User: How can an antibody grip a site where greasy helical side chains lie beside exposed backbone and a charged carboxylate? The target is a sugar fermentation stimulation protein C-terminal domain-containing protein from Cyanophyceae.

Target sequence: MAYGTNKRSRIDLLLTPSAQNPDQRPIYLEVKNTTWTDGSTALFPDTVTERGQKHLIELMGVLPDARAVLVPCLSRPDVTAFAPGDSADPRYGELFRQATNSGVEVLPCCFSFSADAVHWQGTRLVHLD

Starting antibody Fv: VH: EVQLLESGGGVVQPGGSLRLSCAASGFDFDLYFMNWVRQAPGRGLEWVSAILPIGGKTYYADSVKGRFTISRDNSKNTLYLQMNSLRAEDTAVYYCAKLFTLLNLLFQSNVNAYWGQGTLVTVSS VL: DIVMTQSPLSLPVTPGEPASISCRSSQSLYRINGRNLLDWYLQKPGQSPQLLIYLASNRASGVPDRFSGSGSGTDFTLKISRVEAEDVGVYYCMQWLQSPRTFGQGTRLEIK

Reply: It has to cover the nonpolar surface while giving polar groups partners to replace water. I use H: and L: for the antibody's heavy and light chains and no prefix for the target, numbering each chain sequentially. All structures and outcomes here come from computation rather than measurement.

At the start, heavy-chain leucines cover Tyr28, Ile57, Met60, Val62 and Leu95. The light chain rests on Pro64 and hydrogen-bonds to Asn101, and both chains converge on Asp65.

User: Is H:Leu103 to Ile likely to gain or lose affinity?

Reply: It is predicted to lose affinity. This CDR-H3 leucine lies against Ile57 and Gly61, and the candidate has no reliable bound arrangement. Branching nearer the backbone may fit the helix poorly. The starting antibody remains the working design.

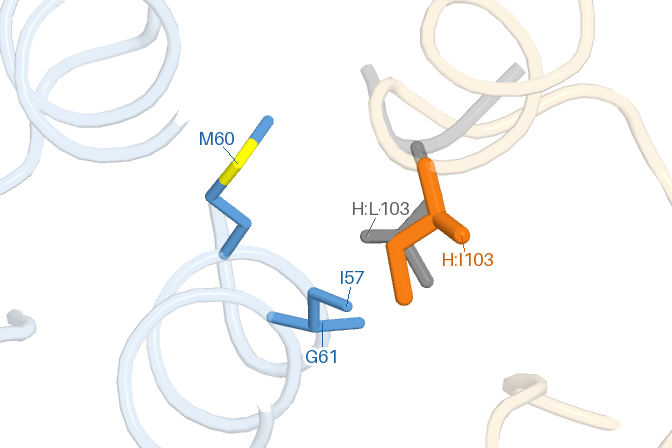
H:Leu103 to Ile beside Ile57, Met60 and Gly61, with the old side chain gray, the new one orange and target residues blue. These views use one predicted model apiece and draw its polar contacts as dashes; only those that persist from model to model count as bonds in the text.

User: What verdict would you give H:Leu103 to Trp, L:Arg31 to Ser and L:Leu37 to Tyr?

Reply: Very unfavourable; predicted binding falls sharply. Serine removes a positive charge near Arg25, but large rings replace the leucines against Ile57, Gly61 and Pro64. Crowding is plausible, though the candidate's placement is uncertain and no single change can be blamed.

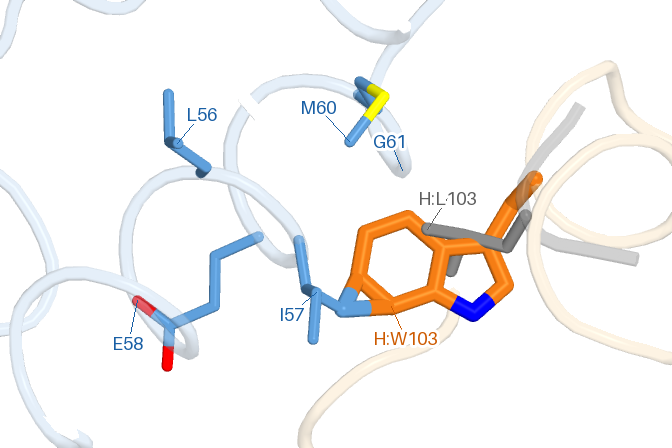
H:Leu103 to Trp near Ile57, Met60 and Gly61.

User: Does L:Trp96 to Gln make a stronger binder than the working design?

Reply: No, it is predicted to be weaker. The CDR-L3 tryptophan rests against Pro64, which glutamine only grazes. Proline rings pair well with aromatic faces, so losing that surface probably explains the decline.

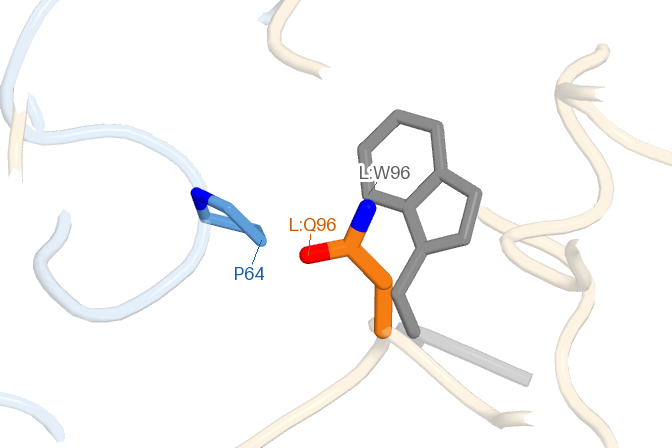
L:Trp96 to Gln beside Pro64.

User: What's the likely effect of H:Phe33 to Tyr?

Reply: A predicted gain in binding, and this candidate becomes the working design. The CDR-H1 ring still lies against Asp65, and its new hydroxyl hydrogen-bonds to that residue. Elsewhere, L:Arg31 gains contact with Pro64 and a hydrogen bond to the Ser102 backbone, so the benefit may be partly indirect.

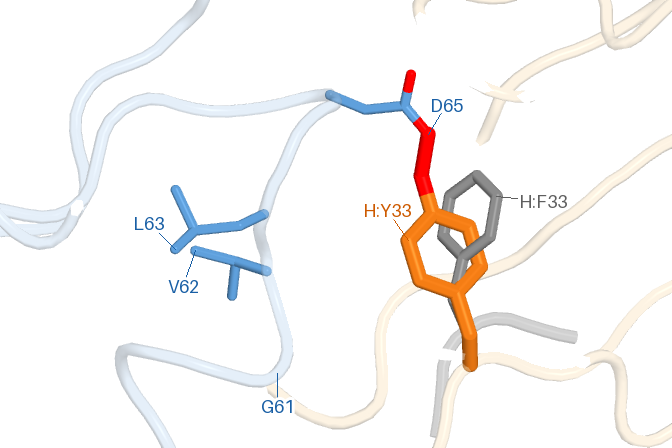
H:Phe33 to Tyr near Gly61, Val62, Leu63 and Asp65.

User: Would L:Ser99 to Tyr gain or lose affinity?

Reply: It is expected to lose a great deal. The small CDR-L3 serine hydrogen-bonds to Asp65. Tyrosine also has a hydroxyl, but its ring may not fit among the residues surrounding that carboxylate. No dependable model of the complex is available to confirm this.

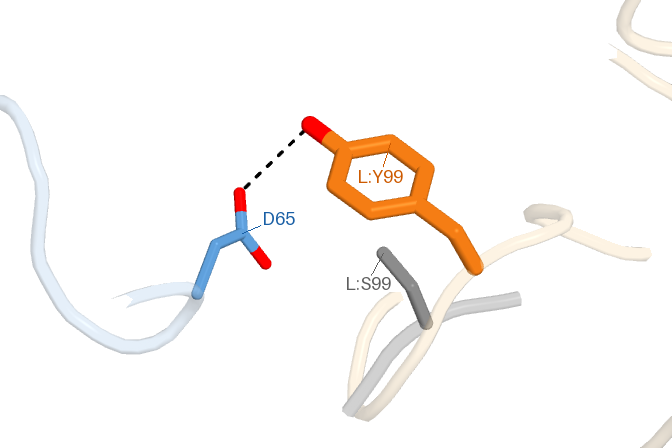
L:Ser99 to Tyr beside Asp65.

User: How do you judge H:Tyr33 to Trp, H:Leu103 to His and L:Asn33 to Tyr?

Reply: Unfavourably; computed binding drops steeply. The changes remove the hydroxyl bonded to Asp65, put a polar ring where leucine meets Ile57, Met60 and Gly61, and replace the amide bonded to Asn101. Any could contribute, since the new contacts are unresolved.

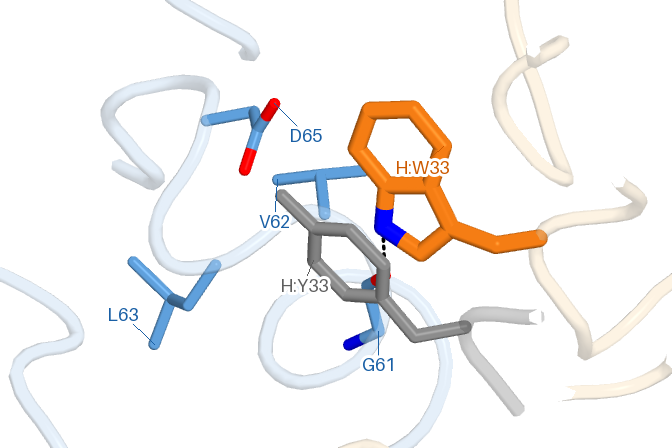
H:Tyr33 to Trp near Gly61, Val62, Leu63 and Asp65.

User: Is a candidate with H:Gly55 to Phe, L:Asn33 to His and L:Arg101 to Gly stronger?

Reply: No, it is predicted to be far weaker, with no trustworthy docking. Removing L:Arg101 sacrifices the salt bridge to Asp65, while histidine may disturb the hydrogen bonds to Asn101. Phenylalanine adds bulk where glycine only skims Leu14 and Tyr28. These effects cannot be separated.

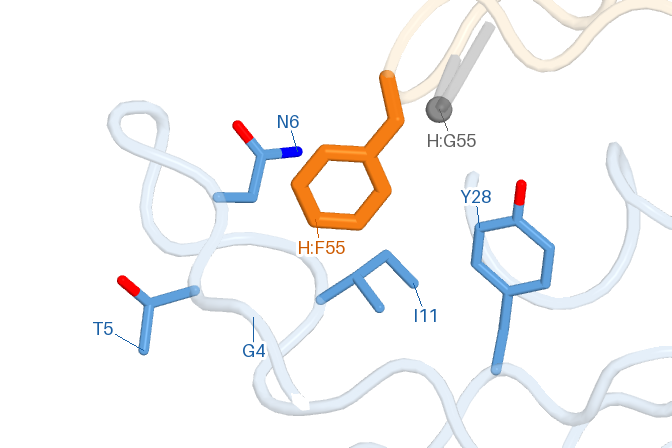
H:Gly55 to Phe near Thr5, Asn6, Ile11 and Tyr28.

User: What is H:Asp30 to Ser likely to do?

Reply: A loss in binding is predicted. In the working design, this CDR-H1 aspartate forms a salt bridge with Lys54, whereas serine finds no lasting partner. The missing charge attraction is a reasonable explanation.

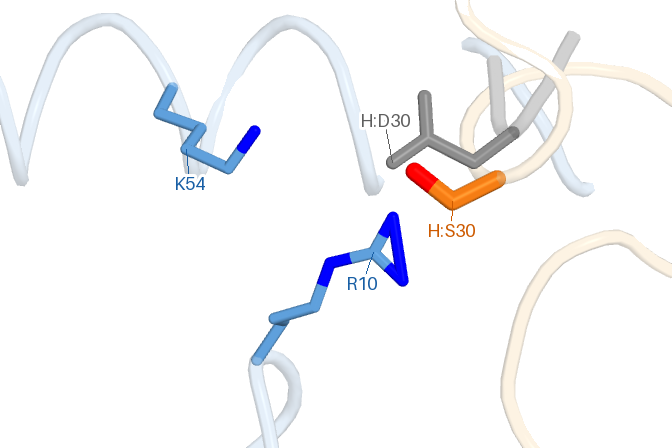
H:Asp30 to Ser near Arg10 and Lys54.

User: Assess whether H:Tyr33 to Trp, H:Gly55 to Asn and L:Leu97 to Tyr together gain or lose affinity.

Reply: They lose heavily in the prediction. Asparagine gains packing and a hydrogen bond with Tyr28, and L:Tyr97 only brushes Pro64, as leucine does. Tryptophan, however, gives up Asp65 and hardly reaches Gly61.

CDR-H2 also loses the H:Ile54 backbone hydrogen bond to Tyr28, the H:Lys57 contact with Pro26, and the H:Tyr59 bond to the Asp65 backbone. The local gain seems outweighed by disruption around it.

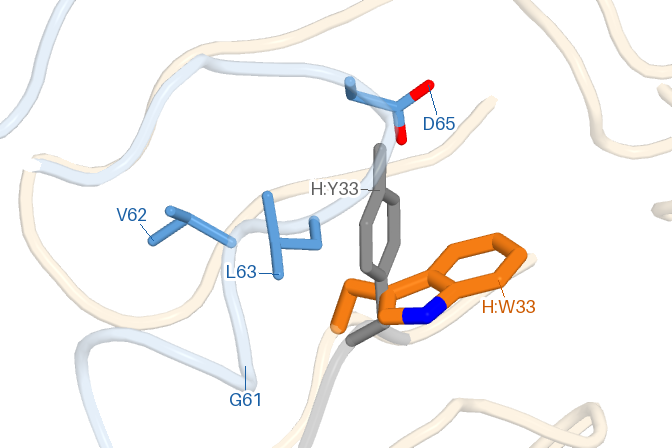
H:Tyr33 to Trp with Gly61, Val62, Leu63 and Asp65.

User: What's your verdict on H:Tyr59 to Trp, H:Leu103 to Ile and L:Leu37 to Tyr?

Reply: Strongly unfavourable; modelled binding goes far down, and the bound geometry is unclear. Tryptophan lacks the hydroxyl that can bond to the Asp65 backbone, and tyrosine may crowd Pro64. The isoleucine change is already harmful alone, so it probably contributes here.

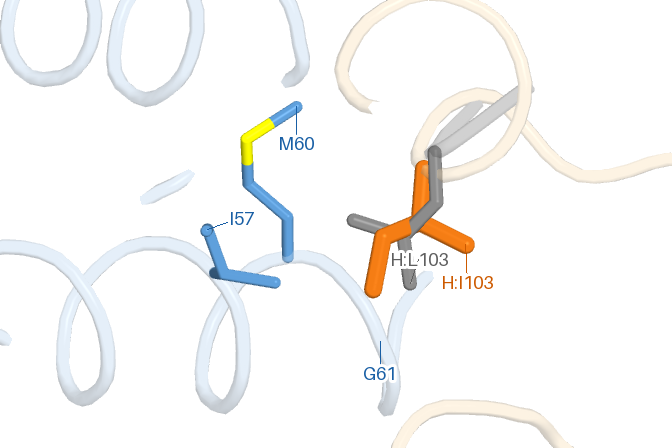
H:Leu103 to Ile near Ile57, Met60 and Gly61, with the candidate overlaid on the earlier design's pose.

User: Does L:Ile32 to Gln bind more strongly than the working design?

Reply: No, the two are predicted to be about equivalent, so isoleucine stays. It makes only glancing contact with Asn101, Ser102 and Gly103, as glutamine does with Thr100, Asn101 and Gly103. Such a loose fit may explain why either chemistry is tolerated.

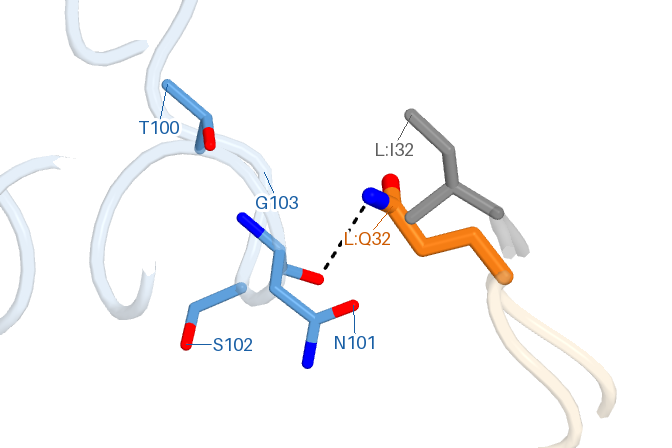
L:Ile32 to Gln beside Thr100, Asn101, Ser102 and Gly103.

User: What effect do you expect from H:Leu52 to Thr?

Reply: A large loss in predicted binding. This CDR-H2 leucine nestles against Tyr28 and Val62. Threonine is shorter and more polar, so it probably cannot cover that hydrophobic patch, although its contacts cannot be assigned reliably.

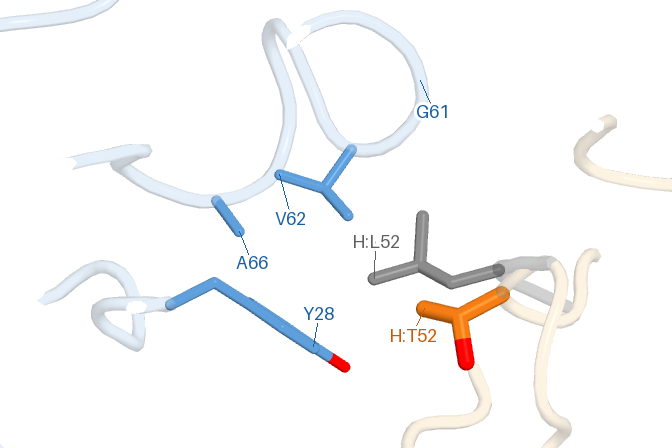
H:Leu52 to Thr near Tyr28, Gly61, Val62 and Ala66, with the candidate overlaid on the earlier design's pose.

User: Is affinity likely to rise or fall with H:Tyr33 to Leu, H:Gln108 to Glu and L:Asn33 to Gln?

Reply: It is predicted to rise, and all three changes enter the working design. H:Leu33 still touches Asp65 and L:Gln33 still touches Asn101, but both positions lose their hydrogen bonding. Neither H:Gln108 nor its replacement engages the target consistently.

L:Ser99 also loses its bond to Asp65, and L:Arg31 lets go of Pro64 and Ser102. The contacts do not explain this improvement, and no individual change can take the credit.

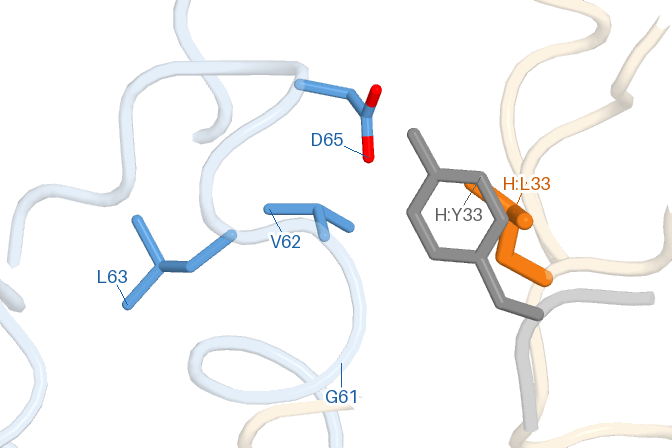
H:Tyr33 to Leu near Gly61, Val62, Leu63 and Asp65.

User: What verdict does H:Leu33 to Ile get?

Reply: Neutral; predicted binding is roughly flat, and leucine is kept. Isoleucine largely withdraws from Asp65, while H:Leu52 comes into contact with that residue, perhaps compensating.

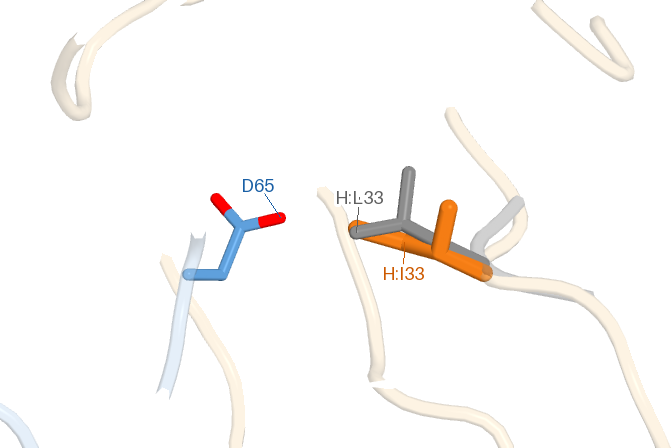
H:Leu33 to Ile beside Asp65.

User: Do H:Asp30 to Asn, H:Leu52 to Ala and H:Leu106 to Ile give a stronger binder?

Reply: No, a much weaker one is predicted, without a well-defined complex. H:Asp30 has no stable target partner in this working design. Alanine cuts back the side chain covering Tyr28 and Val62, echoing the threonine result, while isoleucine reshapes the one against Met60, Leu95 and Gln98. Lost packing is plausible, but each change's share is unknown.

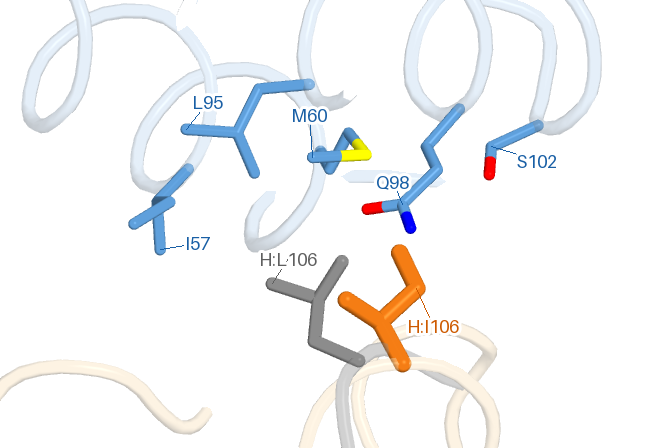
H:Leu106 to Ile among Ile57, Met60, Leu95, Gln98 and Ser102.

User: What's the likely effect of L:Arg31 to Tyr?

Reply: A computed gain in binding, so the change is carried forward. The CDR-L1 arginine sits near the similarly charged Arg25. Tyrosine instead lies against Pro64 and hydrogen-bonds to the Ser102 backbone. It probably helps by relieving repulsion while offering a ring to the proline and a hydroxyl to the backbone.

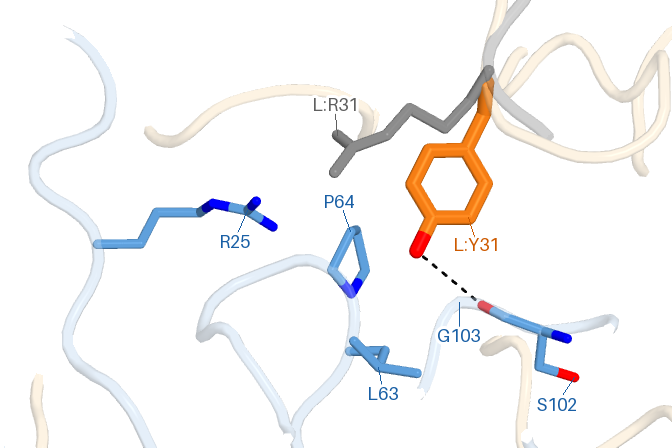
L:Arg31 to Tyr near Arg25, Pro64 and Ser102.

User: Which design is best overall?

Reply: The one that differs from the start by H:Phe33 to Leu, H:Gln108 to Glu, L:Arg31 to Tyr and L:Asn33 to Gln. Its predicted binding is far better than the starting antibody's, and its interface is modelled with confidence.

Final sequences: VH: EVQLLESGGGVVQPGGSLRLSCAASGFDFDLYLMNWVRQAPGRGLEWVSAILPIGGKTYYADSVKGRFTISRDNSKNTLYLQMNSLRAEDTAVYYCAKLFTLLNLLFESNVNAYWGQGTLVTVSS VL: DIVMTQSPLSLPVTPGEPASISCRSSQSLYYIQGRNLLDWYLQKPGQSPQLLIYLASNRASGVPDRFSGSGSGTDFTLKISRVEAEDVGVYYCMQWLQSPRTFGQGTRLEIK

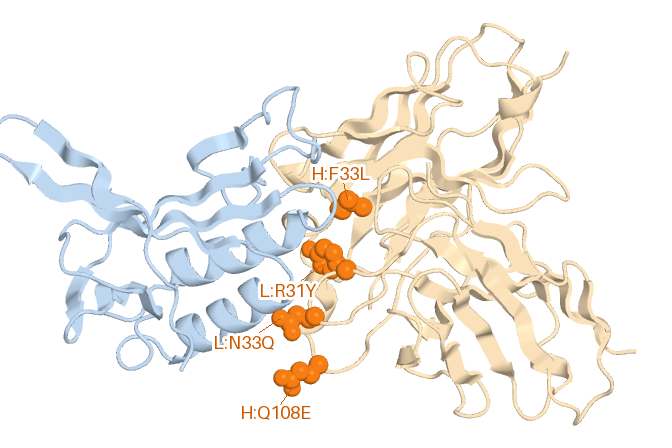
The final complex, with the target pale blue, the antibody pale orange and side chains that differ from the start as orange spheres.

User: What does this target want from a binder?

Reply: The predictions favour leucines on the nonpolar surface: H:Leu52 against Tyr28 and Val62, and H:Leu103 against Ile57 and Gly61. H:Leu106 covers Met60 and Leu95, though it is never changed alone. Around Pro64, they favour aromatic rings at L:Tyr31 and L:Trp96, with L:Leu37 alongside.

Asp65 keeps a salt bridge with L:Arg101 and a backbone hydrogen bond with H:Tyr59, although the support for both comes from combined changes. Nearby, H:Leu33 can give way to isoleucine, so hydrogen bonding appears optional at that position.

The predictions argue against shortening H:Leu52, altering the branching of H:Leu103, putting a large ring at L:Ser99, trading H:Asp30 for serine, or leaving positive charge near Arg25. Overall, they favour well-fitted packing and compatible charges over simply adding hydrogen bonds.